Student: The target is an AbiTii domain-containing protein from Burkholderiaceae: MQLLKDIVTLLSDKDGSLTDALLKTKVLMHRIGHKELAGWVNDELNGYADGTPVPAYRVIPVRLAGNLRNIAWYYQDQTLPTGHLSDKERKYLTQNELRESIRVLEEYASNPTGHLIHRLAPEFYGKLSEALDGVWVESAWTQMASTQVMNVLIEVRSRLLDFALNLQGELGDVAEDNMKEAAKGIDAAGMFASAVFGDNATVVIGSSNETTITNTVTKGDFTALAKAFKATGVSETDVDELKAAVDDDDPKAVAETKQFGPRVKAWMGRMSAKAIDGAWSIGIGAAGNLLAVALGSYYGIK

The starting minibinder is: SSYYEDVGRADALALLEDVDPRDPRLRRRLVRAARRVRRRYGGSRIRRYLRILDAFLADPTEATLDALVDAAYYASRRWEFV

In silico complex, binder last:
């Protein structure tokens, strides 16, 4: 019991060492006769091997950004459109599977107002430029906030604490010498799987724009979609063009492929160009995400 | 060119070509990129990447291609504070 109490104390204290709690959890797994569960502890402490699944809480969205240029103008730190990308390309460029050890994640999270970037190879720039009109990508990167990494650390702490509290409730006040016998009547592996890998309502959503659009644009409601775009300064003429593009594209193809149709993609490209030129006042940084989130909500695709 | 750039080029080739894993054009480009990386660099991260690349070249399947894309992503990735 002292081991389990020590784990709960470490996890419930904001200054408690997550590394120490994880090491004690590994000892706990052996003492309750479930040493096979230590694999998760080892992965969290040492990092996840390439090509292996990571827990969902280690998959975070990243901002695809770049510097854009044409003959006359240079546009810094712009969020880039992703609607023209395949599902595989979009996953690669807009998600990060944080495989790093807890210690490295703590280092990434050490400045809560900071950001981290991963610079993309120039071979990506042609594909990224395809959604732009009159400008091209000069450089591109993916970006995550230190707070997103901090949320991963909070997820690990919270999920492990849930397991520890559930196990404590089932074991009661048992002497440590008797833990293995007392644990035989308990589905500790099921408790662990539910707490650590189960769906958790604690997922932090990164953008308030994304949350607002999801709440106001329902599937198939073009009036709501149009209203959301007009609120950001999209003109009536542009909304009329979107309506025509939506009506001309095949909704079955969109549903099956999880990609926007060719006419909607072309409209998205023109709107991105207007944001770059300043004709759409939202700014380049917000345009790509707004277009994808609002149209994704309208079509009912992610 | 730097280590991150050379590995990142291999990553882009594997990801953006929309490839059949058995496409001879992909194989030639990856072999060329791998020769450059082997010639110029060492270290545990690059050795891991090259092992996974060699496994793909020996047995080109969707699974070995996915492992290569993942390995190239992590071998080329450098998170920098800003």
């Amino acid at each position: 019991m002292q081991l389990l109490k020590d784990i709960v104390t470490l996890l419930s204290d904001k200054d408690g060492s997550l590394t120490d709690a994880l090491l004690k959890t590994k000892v706990l797994m052996h003492r309750i006769g479930h040493k096979e569960l230590a694999g998760w502890v080892n992965d969290e402490l040492n990092g996840y091997a390439d090509g292996t699944p990571v827990p969902a809480y280690r998959v975070i969205p990243v901002r695809l950004a770049g510097n854009l240029r044409n003959i006359a103008w240079y546009y810094q730190d712009q969020t880039l459109p992703t609607g023209h990308l395949s599902d595989k390309e979009r996953k690669y460029l807009t998600q990060n599977e944080l495989r790093e050890s807890i210690r490295v994640l703590e280092e990434y999270a050490s400045n809560p107002t900071g950001h981290l970037i991963h610079r993309l190879a120039p071979e990506f720039y042609g594909k990224l430029s395809e959604a732009l009109d009159g400008v091209w990508v000069e450089s591109a990167w993916t970006q995550m906030a230190s707070t997103q990494v901090m949320n991963v650390l909070i997820e690990v702490r919270s999920r492990l604490l849930d397991f520890a509290l559930n196990l404590q409730g089932e074991l009661g006040d048992v002497a440590e010498d008797n833990m293995k016998e007392a644990a035989k009547g308990i589905d500790a592996a099921g408790m662990f799987a539910s707490a650590v890998f189960g769906d958790n309502a604690t997922v932090v959503i990164g953008s308030s724009n994304e949350t607002t659009i999801t709440n106001t644009v329902t599937k198939g409601d073009f009036t709501a979609l149009a209203k959301a775009f007009k609120a950001t300064g999209v003109s009536e003429t542009d909304v009329d063009e979107l309506k025509a593009a939506v009506d001309d594209d095949d909704p079955k193809a969109v549903a099956e492929t999880k990609q926007f149709g060719p006419r909607v993609k072309a409209w998205m490209g023109r709107m991105s160009a207007k944001a770059i030129d300043g004709a759409w006042s939202i700014g380049i940084g917000a345009a790509g995400n707004l277009l994808a989130v609002a149209l994704g909500s309208y079509y009912g695709i992610k | 060119s730097s280590y991150y750039e050379d590995v990142g080029r291999a990553d882009a080739l594997a990801l953006l070509e929309d490839v059949d894993p058995r496409d001879p054009r992909l194989r030639r480009r990856l072999v060329r990129a791998a020769r450059r990386v082997r010639r110029r660099y060492g270290g545990s991260r690059i050795r891991r990447y090259l092992r996974i690349l060699d496994a793909f070249l020996a047995d080109p399947t969707e699974a070995t291609l996915d492992a290569l894309v993942d390995a190239a992503y992590y071998a080329s990735r450098r998170w920098e504070f800003v």

Where do they meet?

Tutor: The binder's first helix lies against target Tyr92, Glu123 and Phe124, its third and fourth helices reach target Asp50, and its tail pairs with the target strand around Ile117. Every structure and effect here comes from a computed assessment of the interface, not from measurement.

Student: Binder Ala12 packs against target Glu123 and Phe124, and binder Arg48 against target Asp50. How would A12L+R48M fare against the starting design, our first reference?

Tutor: Binding is likely worse, and no reliable pose emerges. Leucine may crowd a snug spot, though either replacement could be responsible.

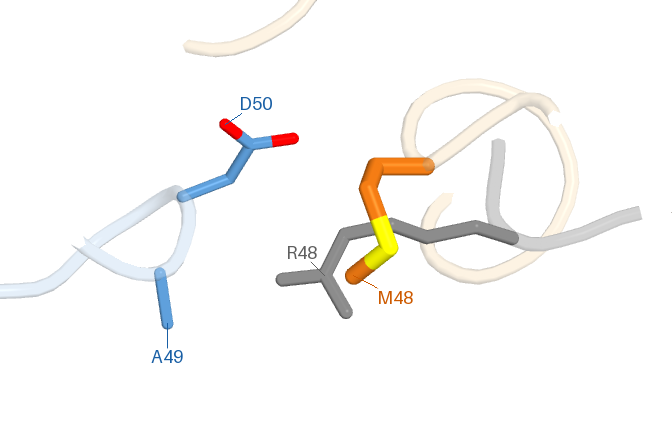
R48M, overlaid on the earlier pose near target Ala49 and Asp50, with old side chains gray, new ones orange and target residues blue. These views use one predicted model apiece and draw its polar contacts as dashes; the discussion ignores those that don't recur across predictions.

Student: Good or bad for binding: R48Y+W79M+V82Y? Besides Arg48, this changes binder Trp79, nestled among target Tyr108, Leu116, His118 and Met144, and binder Val82, whose backbone pairs with target His115.

Tutor: Predicted to be bad, with the placement uncertain. Methionine probably cannot fill the space of tryptophan's broad ring, but its effect is not isolated.

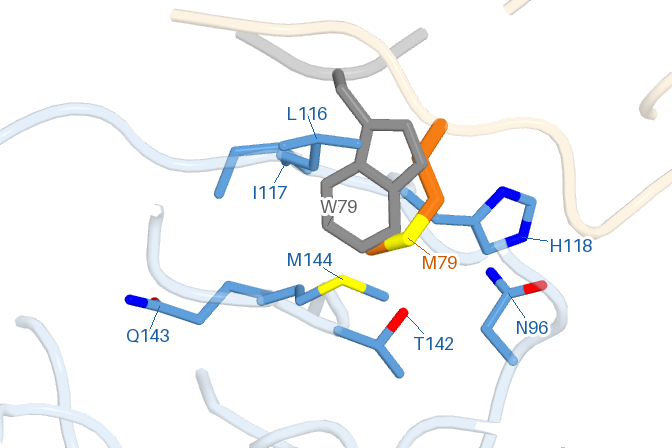
W79M near target Leu116, His118 and Met144.

Student: Is V19E+P21L+R48E a help, a hindrance or neither? Of these binder residues, only Arg48 steadily touches the target.

Tutor: Neither, by prediction, so the reference stays. Binder Glu19 forms a salt bridge with target Lys88, Leu21 makes no lasting contact, and Glu48 only grazes target Asp50. A gain and a loss may cancel.

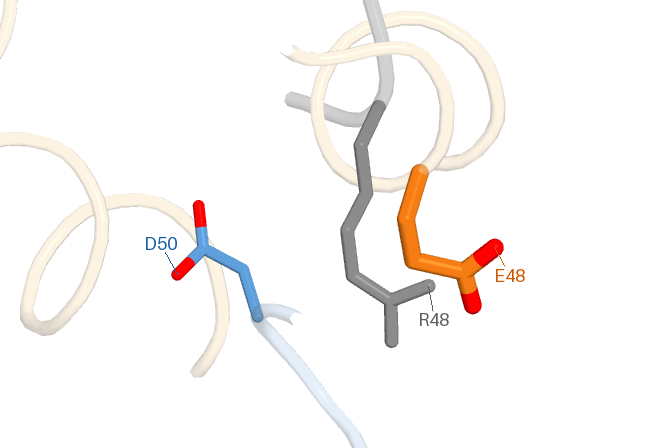
R48E near target Asp50, with the old binder overlaid on the new pose.

Student: Binder Glu80 pairs with target Ile117 through its backbone and forms a salt bridge with Arg119. Binder Phe81 rests on target Tyr108 and Leu116. Would E80L+F81L beat the reference?

Tutor: Probably not; it is expected to fall short, and has no dependable pose. Losing a charge pair and an aromatic ring together may loosen the tail.

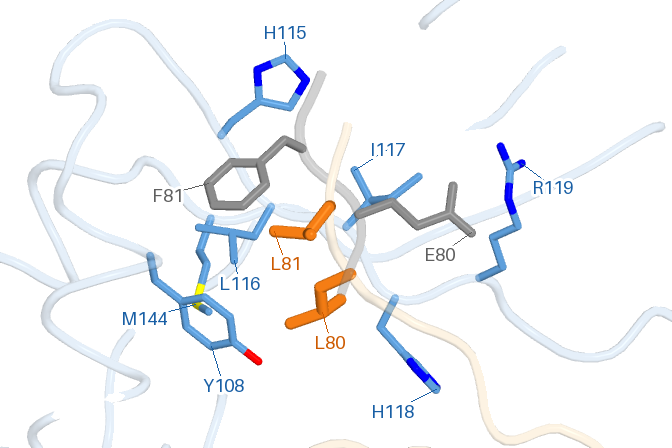
E80L+F81L near target Tyr108, Leu116 and Arg119.

Student: What is the expected outcome of D11Y+L16F+S44T? Binder Asp11 hydrogen-bonds to target Tyr92, Leu16 touches target Glu89, Phe124 and Lys127, and Ser44 has no steady partner.

Tutor: Greatly improved predicted binding, making this the new reference. Binder Tyr11 packs on target Tyr92 and Phe124, Phe16 keeps leucine's partners, and Thr44 stays free. Binder Arg45 gains a salt bridge to target Asp50, and Asp70 a hydrogen bond to target Tyr92. The added rings plausibly cover this aromatic patch better, though no single replacement can take the credit.

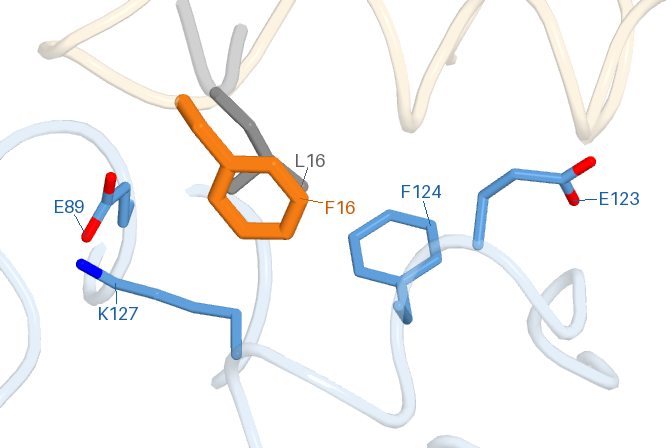
L16F near target Glu89, Phe124 and Lys127.

Student: Is A12D+L15Y+R45N worse than that reference? Binder Ala12 sits on target Glu123 and Phe124, Leu15 on target Lys88, Glu89, Tyr92 and Phe124, and Arg45 pairs with target Asp50.

Tutor: Yes, far worse in the prediction, which finds no convincing pose. Aspartate could repel target Glu123, tyrosine could be too bulky, and asparagine cannot form a salt bridge.

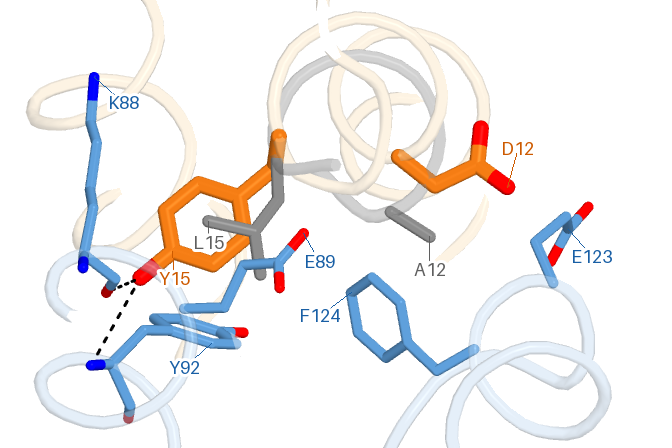
A12D+L15Y near target Tyr92, Glu123 and Phe124.

Student: How would V69I+Y73I+F81N fare? Binder Val69 touches target Lys88 and Tyr92, Tyr73 also touches Tyr92, and Phe81 lies on target Glu107, Tyr108 and Leu116.

Tutor: Likely far worse at binding, with no trustworthy placement. Two rings disappear, and polar asparagine seems a poor partner for target Leu116.

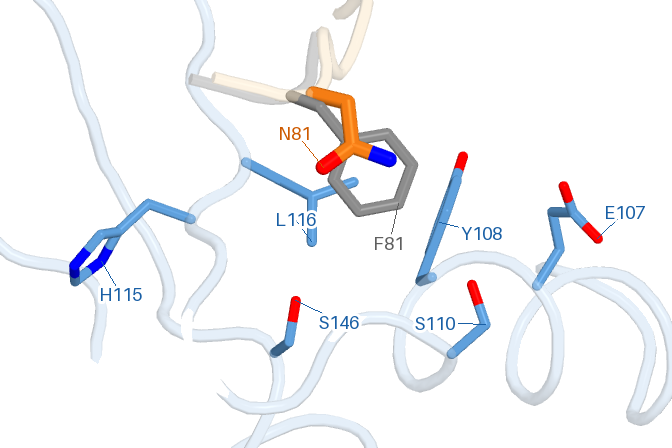
F81N near target Glu107, Tyr108 and Leu116.

Student: Binder Arg9 and Asp66 form salt bridges with target Glu123 and Lys88, respectively. Is R9Y+D66E good or bad?

Tutor: Very bad for predicted binding. Binder Tyr9 still touches target Glu123 but has no charge, and Glu66 loses its partner. Binder Val69 and Asp70 also let go of target Tyr92. The original charge pairs may hold the helices in position.

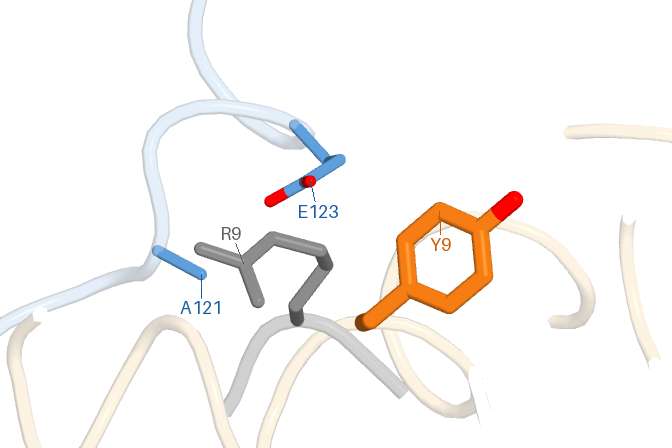
R9Y near target Ala121 and Glu123.

Student: Binder Arg29 only brushes target Glu123, while binder Asp70 hydrogen-bonds to target Tyr92. What is your verdict on R29Y+D70F?

Tutor: A large predicted hindrance, leaving the pose unresolved. Phenylalanine cannot make that hydrogen bond and may also crowd the site.

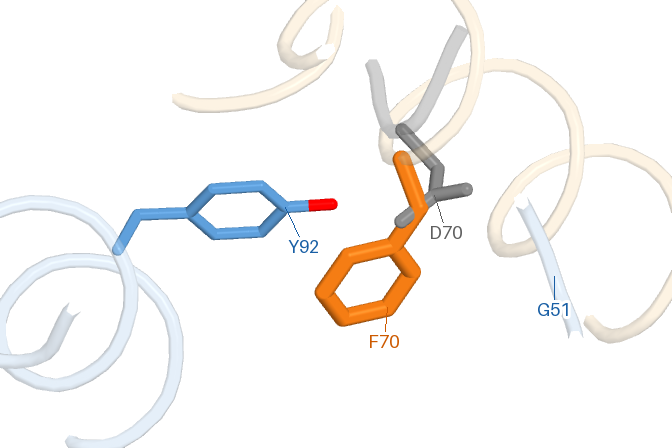
D70F near target Gly51 and Tyr92.

Student: Would Y11F+Y74E beat the reference? Binder Tyr11 packs on target Tyr92 and Phe124. Binder Tyr74 touches target Asp50 and hydrogen-bonds to Glu97 and Arg99.

Tutor: Probably not; they come out even in the prediction. Binder Phe11 keeps both contacts, suggesting the hydroxyl is dispensable. Binder Glu74 pairs with target Arg99 but sits near acidic Asp50 and Glu97, perhaps offsetting the gain. Binder Asp70 loses its hydrogen bond, so that bond alone seems not to be decisive.

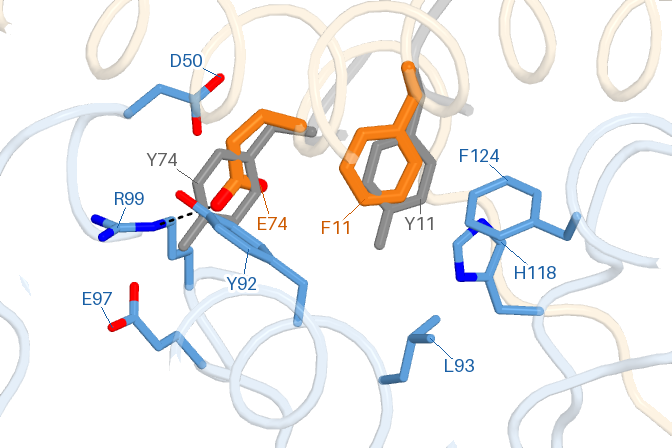
Y11F+Y74E near target Tyr92, Phe124, Asp50, Glu97 and Arg99.

Student: What do you expect from L13I+E17I+F81L? Binder Leu13 has no steady partner, Glu17 skims target Lys88 and Glu89, and Phe81 lies on target Glu107, Tyr108 and Leu116.

Tutor: Predicted binding is about unchanged. Neither isoleucine engages the target, and binder Leu81 keeps only target Leu116, which may suffice. That casts suspicion on E80L in the earlier pair, although the reference differed then.

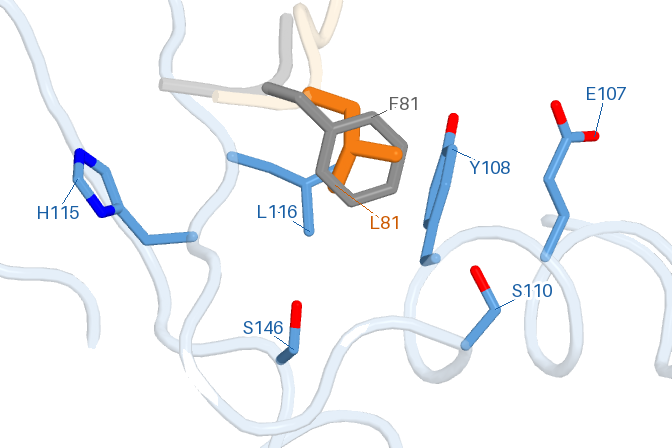
F81L near target Glu107, Tyr108 and Leu116.

Student: Is Y74R+F81L worse? Both old binder rings have the contacts just described.

Tutor: No, they are predicted to be comparable. Binder Arg74 forms salt bridges with target Asp50 and Glu97 but lies near positive Arg99, while Leu81 again touches target Leu116. This mixed patch seems to offer either charge both attraction and repulsion.

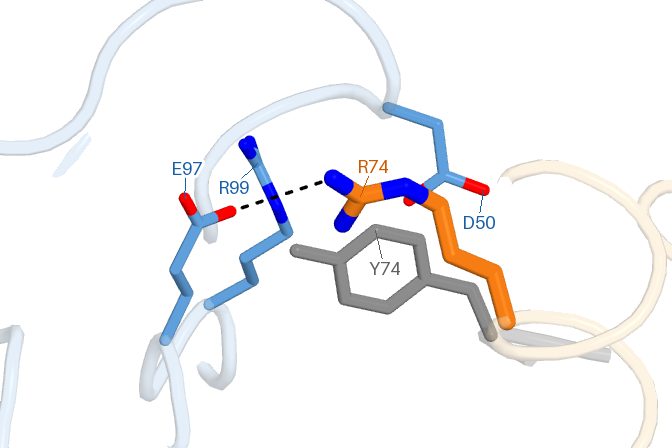
Y74R near target Asp50, Glu97 and Arg99.

Student: How would V19E+V69I fare? Binder Val19 makes no lasting contact, and Val69 touches target Lys88 and Tyr92.

Tutor: Binding is likely better, and this becomes the reference. Binder Glu19 has no steady partner this time, and Ile69 packs only on target Tyr92. Isoleucine may fit that ring better, but the contacts do not really explain the gain.

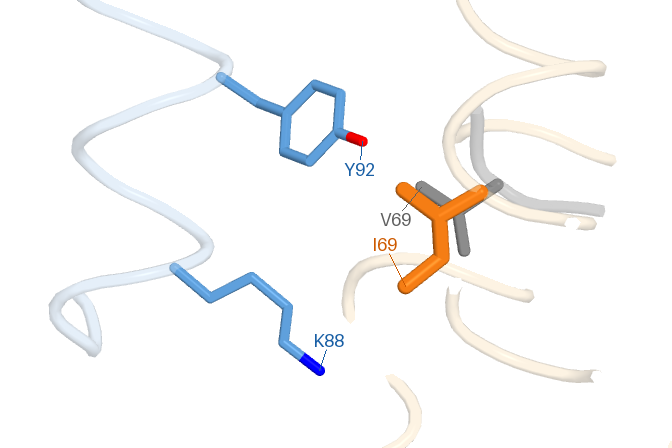
V69I near target Lys88 and Tyr92.

Student: Good or bad: R9K+I69R+Y73F? Binder Arg9 pairs with target Glu123, Ile69 packs on target Tyr92, and Tyr73 touches target Tyr92 and His118.

Tutor: Predicted to be very bad. Binder Lys9 touches target Glu123 without the salt bridge, Arg69 brings positive charge beside target Lys88, and Phe73 loses target His118. Any of these could contribute.

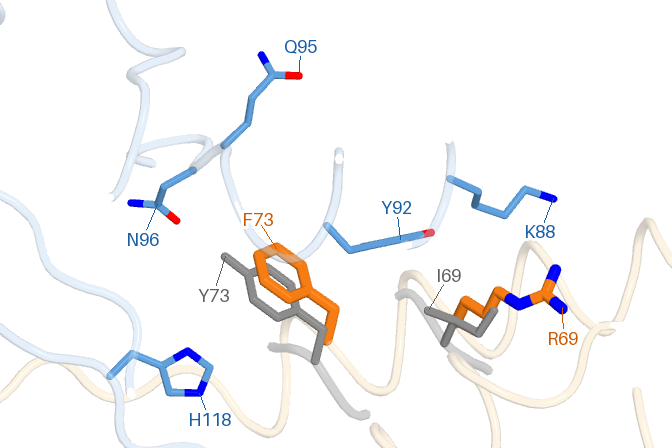
I69R+Y73F near target Lys88, Tyr92 and His118.

Student: Does Y74E+W79S help or hinder? Binder Tyr74 hydrogen-bonds to target Glu97 and Arg99, and Trp79 fills the space around target Tyr108, Leu116, His118 and Met144.

Tutor: It is expected to hinder greatly. Binder Ser79 offers just a hydrogen bond to target His118, and Glu74 sits near target Asp50 without pairing with Arg99. Since Y74E appeared in an earlier neutral variant, the lost tryptophan is the likelier cause.

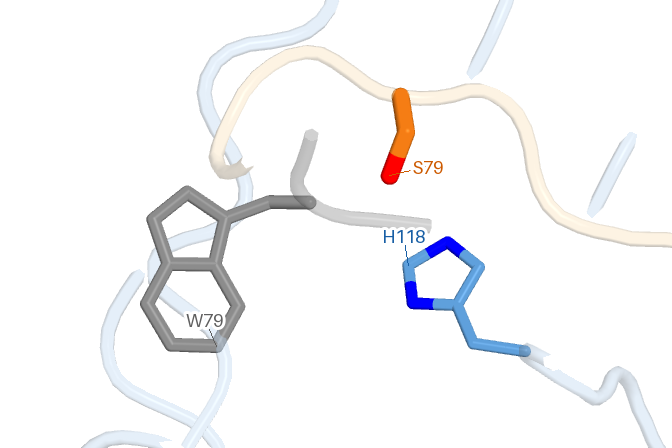
W79S near target His118, with the old binder overlaid on the new pose.

Student: Which design is best overall?

Tutor: The one carrying D11Y+L16F+S44T+V19E+V69I, with a confidently modelled interface and far better predicted binding than the start: SSYYEDVGRAYALALFEDEDPRDPRLRRRLVRAARRVRRRYGGTRIRRYLRILDAFLADPTEATLDALIDAAYYASRRWEFV

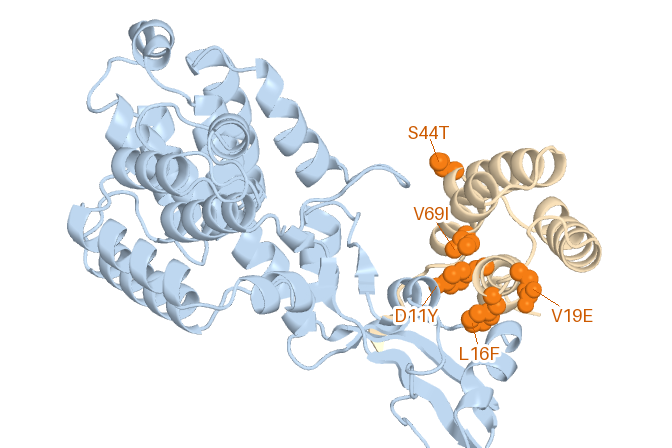
The final complex, with the target pale blue, the binder pale orange and side chains that differ from the start as orange spheres.

Student: What does this target want from a binder?

Tutor: The predictions favor nonpolar cover for target Tyr92 and Phe124: aromatic rings at binder positions 11, 16 and 73, small Ala12, and aliphatic Leu15 and Ile69. They favor binder Trp79 beside target Leu116 and Met144, with the tail's backbone paired to the target strand and Glu80 retained. Binder Arg9, Arg45 and Asp66 supply complementary charges for target Glu123, Asp50 and Lys88. Binder position 74 tolerates either charge, and 81 accepts leucine.

Since replacements came in groups, the warnings are inferences: avoid shrinking binder Trp79, adding bulk at 12 or 70, breaking those salt bridges, or placing like charges beside target Glu123 or Lys88.